A surface that mixes acidic side chains with exposed hydrocarbon poses a double problem: a binder must cover the nonpolar patches closely without stranding charged groups away from water or a partner. The largely helical site considered here, on Immunity protein 30 from Pseudomonadota, was of this kind, and the binder was a nanobody. Every structure described, and every gain, loss or lack of change in binding, was a computational estimate and not a measurement.

Target sequence: MNRIDLINQLAAISQSDDIIELTAALIDSLSSSSPGVEMLDPILRFMESHPDWDFGLPGPLVHFVEKFYRRGYEEELLKSVQRRPTAHTAWMLNRIINGEKDAITKAKLIGVMQNASQNPSIDSATLERINHFLSLHQQ

Starting nanobody: QVQLVESGGGLVQAEGSLRLSCLVSGDTSLVILMGWYRQAPGKQREFVARITGTGKISYADSVRGRFTISKDNSKKTLYLQMGSLQPEDTAVYYCRLFALGNYWGQGTQVTVSS

In silico complex, binder last:
């Protein structure tokens, strides 16, 4: 499965579908092909395009993307949040912040979340979620 | 372009059996999921059975133990063997393919008389 095939398969999912079941089957197929980090961008862009869709808690897409922790995942997530934050991607960023031990890197990541709250495309639910996360990191 | 053509529907008595077929034509590479759904009059379309590209099979609770999904890759055909049919199984049955696109057949009517 290549990047273009993944984009087309994601685009074929509609809101009226069983999104969690279709994305689970898609991720199962993708995982069997030993995918690289280049597959993260189309998945993150798909979630960005559907901020009000329920992808699960965390669900198949998030779980797959997070498997690349410390193997390129963080860079791709930051690009996604900077383009357009969502409740899912803000929560994913908060999980990275919570796990970060280096104080300089942690402060940089909190800065990305602060900047995301100012994104002109942000929806009210995502903004509320980001503000909650930011309050947890104030000491 | 992908086409799905269902066949094998009809009228059957309660406790009877039917076998539905779904012939798939066109590009069938990268199959993610194939399945059967049904829609009874006045109801929403509901899941019946599916098989994923990795071979995982699932059934709706209402048909588990009575229906069997299978496929024949050489014939490009998906099957639904329906046993112990009840009037509640009366519906239009749709074949679905999720691959590079998301495709539906036109449906085949199954009517179970008491």
């Amino acid at each position: 499965m290549n990047r273009i095939d993944l984009i087309n398969q994601l685009a074929a999912i509609s809101q009226s579908d069983d999104i969690i079941e279709l994305t689970a089957a898609l991720i199962d197929s993708l995982s069997s092909s030993s995918p690289g980090v280049e597959m993260l961008d189309p998945i993150l862009r798909f979630m960005e395009s559907h901020p009000d869709w329920d992808f699960g808690l965390p669900g198949p897409l998030v779980h797959f993307v997070e498997k690349f922790y410390r193997r390129g995942y963080e860079e791709e997530l930051l690009k996604s949040v900077q383009r357009r934050p969502t409740a899912h991607t803000a929560w994913m960023l908060n999980r990275i912040i919570n796990g970060e031990k280096d104080a300089i890197t942690k402060a940089k990541l909190i800065g990305v979340m602060q900047n995301a709250s100012q994104n002109p495309s942000i929806d009210s639910a995502t903004l509320e979620r980001i503000n909650h996360f930011l309050s947890l990191h104030q000491q | 372009q992908v086409q799905l053509v269902e066949s094998g529907g009809g009228l059957v008595q309660a406790e009877g059996s039917l076998r539905l077929s779904c012939l798939v034509s066109g590009d069938t590479s990268l199959v993610i999921l194939m399945g059967w759904y049904r829609q009874a009059p006045g109801k929403q379309r509901e899941f019946v059975a599916r098989i994923t590209g990795t071979g995982k099979i699932s059934y709706a609770d209402s048909v588990r133990g009575r229906f069997t999904i299978s496929k024949d890759n050489s014939k490009k055909t998906l099957y639904l063997q329906m046993g112990s049919l009840q009037p509640e199984d009366t519906a239009v049955y749709y074949c679905r393919l999720f691959a590079l696109g998301n495709y539906w057949g036109q449906g085949t009517q199954v009517t179970v008389s008491s």

Residues are numbered sequentially along each chain, not by an antibody convention. In the starting model, all three binding loops reached the target. In CDR1, L30 lay against the target's D5, and I32 against Q9, A25 and L26. In CDR2, R50 formed a salt bridge with the target's E21, and T54 a hydrogen bond with D28. CDR3 ran across the target's D5, Q9, A12, I13, D17 and L22. Each round compared one edit with the reference, the best design up to that point.

## Round 1: G101D

G101D put an acidic side chain on a CDR3 glycine that only grazed the target's A12. The edit was expected to reduce affinity sharply, and no reliable bound structure emerged. Glycine permits backbone angles that other residues resist, so the loop may have needed it; an added negative charge may also have suited this acidic surface poorly.

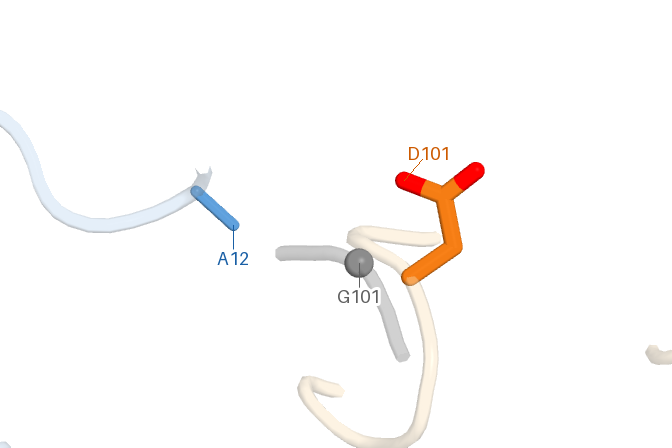
The binder's G101D beside the target's A12, with the old side chain in gray, the new one in orange and target residues in blue. Each close-up shows one of several predicted models, with close polar atoms joined by dashes; only those that persist from model to model count as bonds in the text.

## Round 2: T52S

The binder's T52, in CDR2, brushed the target's A25 and D28. T52S kept its hydroxyl and removed its methyl group. Computed binding went down steeply, and the variant could not be placed with confidence. The methyl may have filled a small space near A25 or helped to shape the loop.

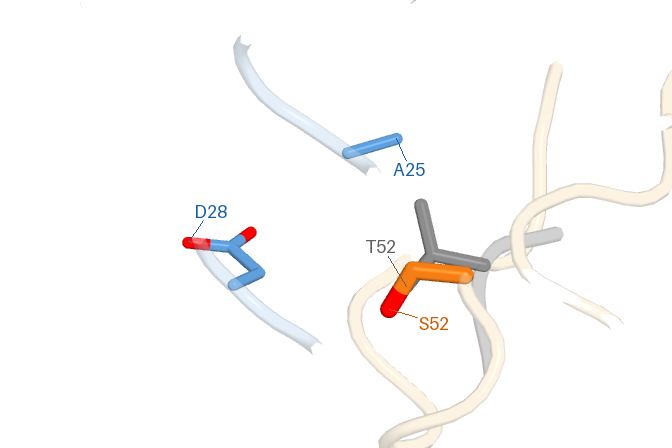
T52S with the target's A25 and D28.

## Round 3: T52G

T52G removed the same side chain entirely, along with its light touch on A25 and D28. This variant was expected to be a much weaker binder, again without a dependable pose. Serine and glycine both lack threonine's branch, which suggested that its shape mattered more than its faint contacts implied.

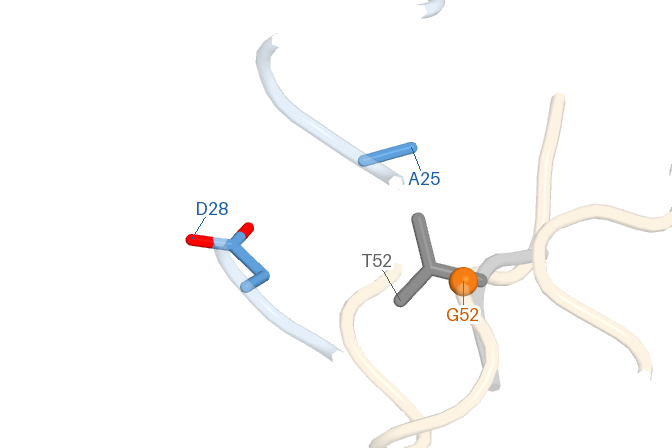
T52G near the target's A25 and D28.

## Round 4: F98L

In CDR3, F98 rested on the target's Q9, I13 and L22. F98L exchanged its ring for a smaller aliphatic group. The edit was predicted to be severely damaging, and the binding mode became uncertain. Leucine is still hydrophobic, but it probably could not span the patch formed by I13 and L22.

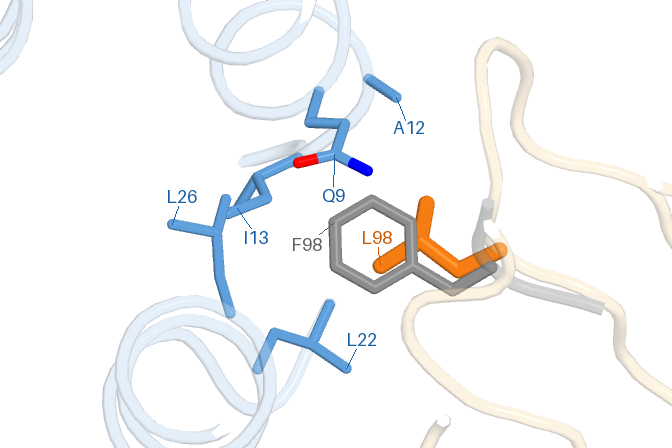
F98L among the target's Q9, A12, I13, L22 and L26.

## Round 5: L30F

L30F enlarged the CDR1 leucine that lay against the target's D5. It was predicted to destabilize the complex greatly, and no convincing arrangement of the chains was found. A rigid ring may have been too bulky for this spot near the target's amino terminus.

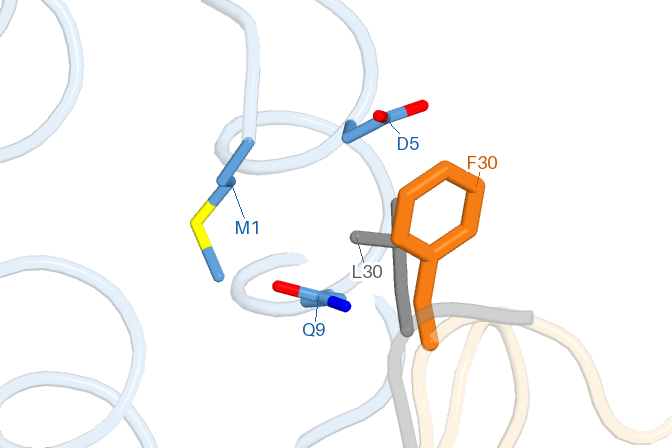
L30F with the target's M1, D5 and Q9.

## Round 6: L30Y

L30Y replaced the same leucine, next to D5, with a ring bearing a hydroxyl. Computed binding fell far below that of the reference, and the pose was again unresolved. A possible hydrogen bond donor did not make up for the change, so the aromatic shape common to both variants was the likelier obstacle.

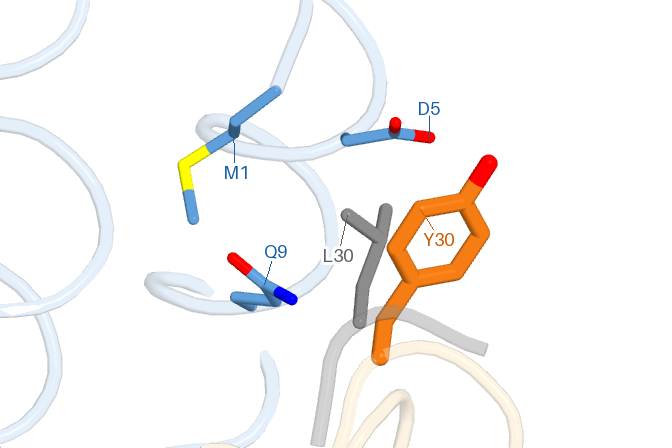
L30Y alongside the target's M1, D5 and Q9.

## Round 7: L100F

The binder's L100, in CDR3, also leaned on the target's D5, and L100F gave it an aromatic ring. The edit was expected to enhance affinity, and the variant became the reference.

F100 lay along D5, N8 and Q9, on one face of a target helix. Polar side chains have carbon stems and flat amide groups on which a ring can rest, and this broader cover probably explained the gain. Elsewhere, the binder's K56 reached D28, R96 paired with D18, and F98 traded Q9 for A12. Hydrogen bonds from the binder's A99 backbone to Q9, and from N102 to the A12 backbone, were lost.

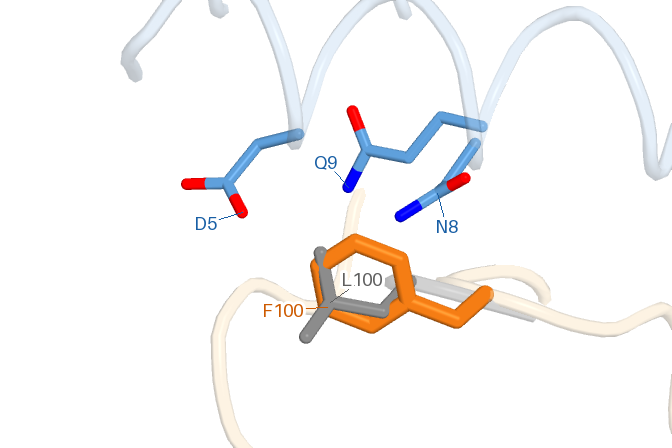
L100F with the target's D5, N8 and Q9.

## Round 8: I32L

I32L moved the branch point of the CDR1 side chain that sat on the target's Q9, A25 and L26. The result was expected to be a stronger binder and was carried forward with L100F.

L32 touched the same residues, but its surroundings adjusted. The binder's L33 settled on L22, T52 closed on A25, and the A99 backbone regained its bond to Q9. Meanwhile F100 left D5, and salt bridges from R50 to E21 and from R96 to D17 disappeared. Leucine's shape may have allowed closer nonpolar packing that outweighed these losses.

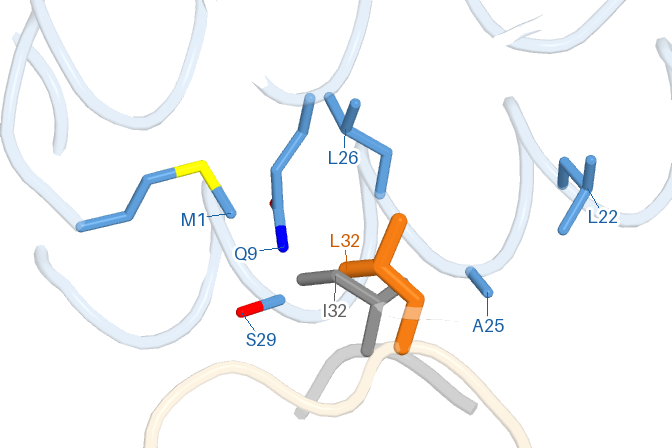
I32L amid the target's M1, Q9, L22, A25, L26 and S29.

## Round 9: N102D

N102, in CDR3, formed a hydrogen bond with the target's D17. N102D turned its amide into a carboxylate of similar size. Computed binding went down, and the edit was dropped.

D102 made no lasting contact, probably because it could not donate a hydrogen bond and repelled D17. The binder's L33, Y37 and R50 gained interactions with E21, but L32 and T52 came off A25, and L33 off L22.

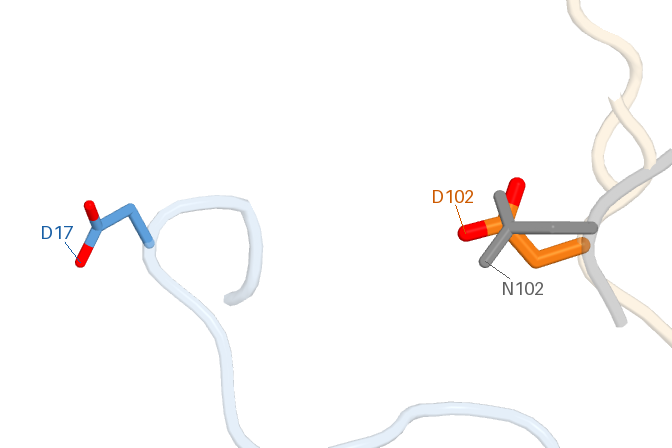
N102D and the target's D17.

## Round 10: F100Y

F100Y added a hydroxyl to the ring that now lay on the target's N8 and Q9. The edit was expected to reduce affinity substantially.

The nanobody shifted, and Y100 met the target's A11 instead. The binder's L30 lost D5 and a backbone hydrogen bond to Q9, while L32 left A25 and gained D5, and L33 picked up Q9 and L26. The hydroxyl perhaps lacked room or a partner where phenylalanine had fitted.

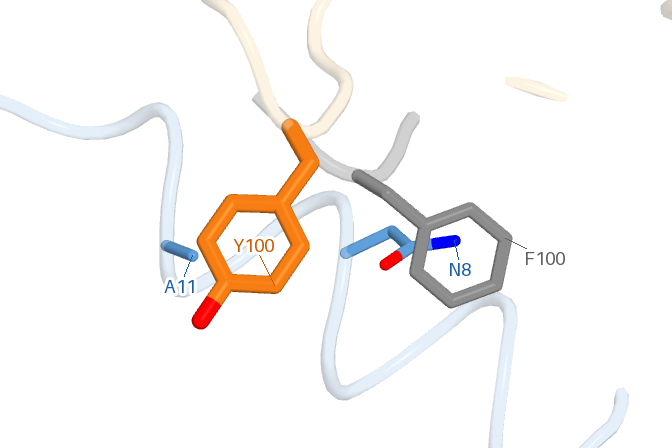
F100Y with the target's N8 and A11, the old binder laid onto the new pose.

## Round 11: L32W

L32W placed the largest amino acid where leucine met the target's Q9, A25 and L26. A large destabilization of the complex was predicted, and no trustworthy pose remained. A space that accepted isoleucine and leucine was presumably too tight for an indole.

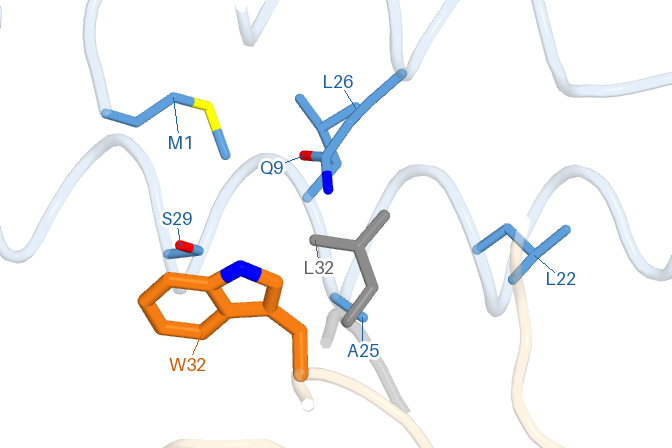
L32W, laid onto the earlier design's pose, with the target's M1, Q9, L22, A25, L26 and S29.

## Round 12: T52A

By now the binder's T52 sat against the target's A25. T52A shortened it to a methyl group, a change predicted to be highly damaging. A52 had no persistent contact, although R96 recovered its salt bridge with D17. As with serine and glycine, the smaller residue seemed unable to supply threonine's branched bulk.

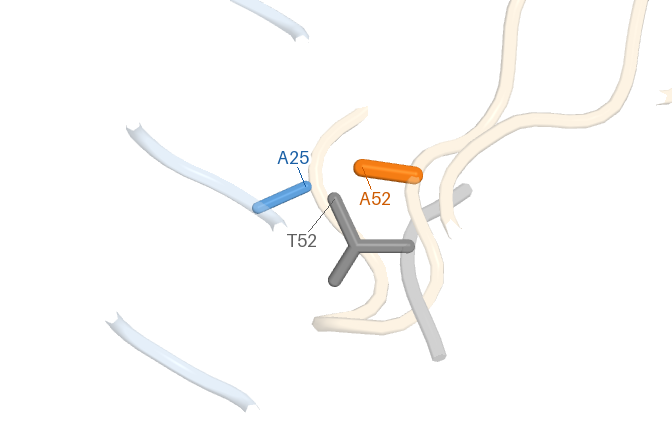
T52A next to the target's A25.

## Round 13: S58D

S58D introduced a negative charge at a CDR2 position with no steady contact with the target. The edit was predicted to be advantageous, and it joined L100F and I32L in the reference.

D58 did not engage the target either. F100 returned to D5 and gained a backbone hydrogen bond to Q9, while A99 lost its own and L32 left A25. The contacts did not explain how the edit helped; an indirect effect on the loops was possible.

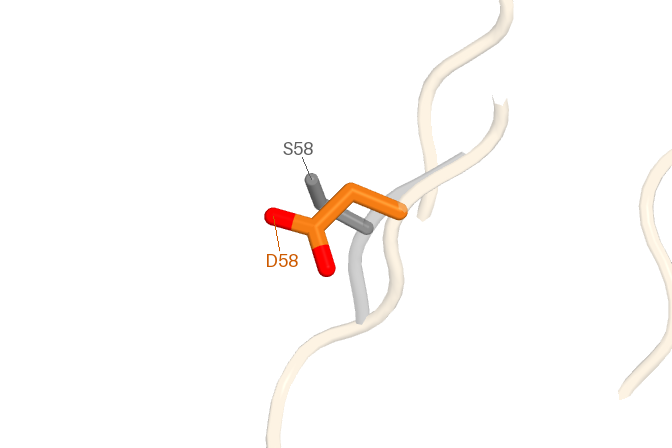
S58D, with no target residue close enough to be drawn.

## Round 14: F98L

F98L was tried on the new reference, in which the ring covered the target's A12, I13 and L22. The variant was expected to be a far weaker binder and had no credible pose. The agreement with round 4 supported the inference that this patch needed a broad side chain.

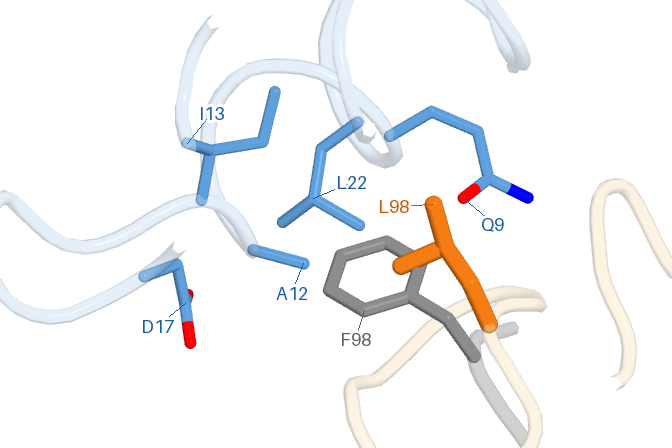
F98L with the target's Q9, A12, I13, D17 and L22.

## Round 15: F100Y

F100Y was also revisited, with F100 now lying on the target's D5, N8 and Q9 and bonded to Q9 through its backbone. Computed binding dropped heavily, and this time the complex could not be modelled reliably. In both settings, the hydroxyl appeared to be the liability.

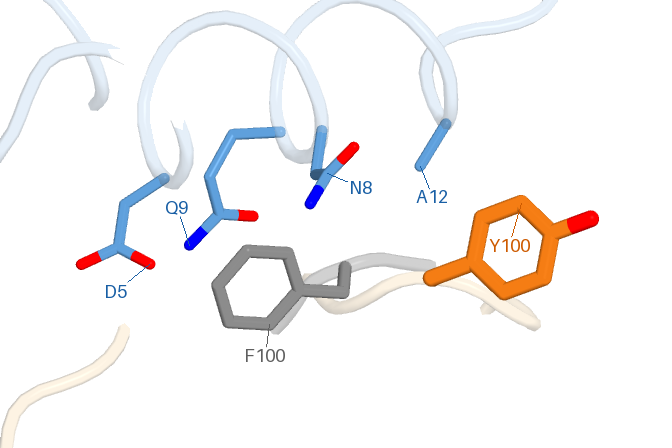
F100Y, laid onto the earlier design's pose, with the target's D5, N8, Q9 and A12.

## What the target asks of a binder

The best design overall, I32L+S58D+L100F, was expected to be a much stronger binder than the starting nanobody, and its interface was modelled with confidence.

Final nanobody: QVQLVESGGGLVQAEGSLRLSCLVSGDTSLVLLMGWYRQAPGKQREFVARITGTGKIDYADSVRGRFTISKDNSKKTLYLQMGSLQPEDTAVYYCRLFAFGNYWGQGTQVTVSS

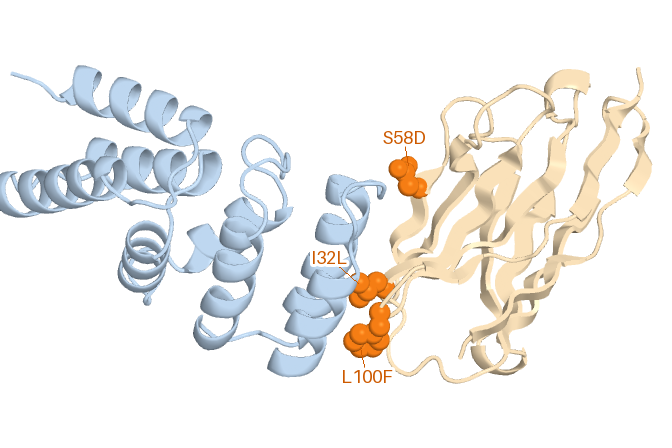
The final complex, with the target in pale blue, the binder in pale orange and side chains that differ from the start as orange spheres.

The predictions favored closely fitted nonpolar side chains: phenylalanine at binder position 98 over the target's A12, I13 and L22, another at 100 along D5, N8 and Q9, and leucines at 30 against D5 and at 32 against Q9 and L26. The binder's L33, never varied, added cover on L22.

The target's acids were met by donors and positive charges: N102 at D17, R50 at E21, and T54 and K56 at D28. Of these, only N102 was tested. The predictions also favored keeping T52 and G101 and adopting D58, although none held a steady contact in the final model. They argued against aromatic rings at 30, tryptophan at 32, smaller residues at 52 or 98, tyrosine at 100, and aspartate at 101 or 102.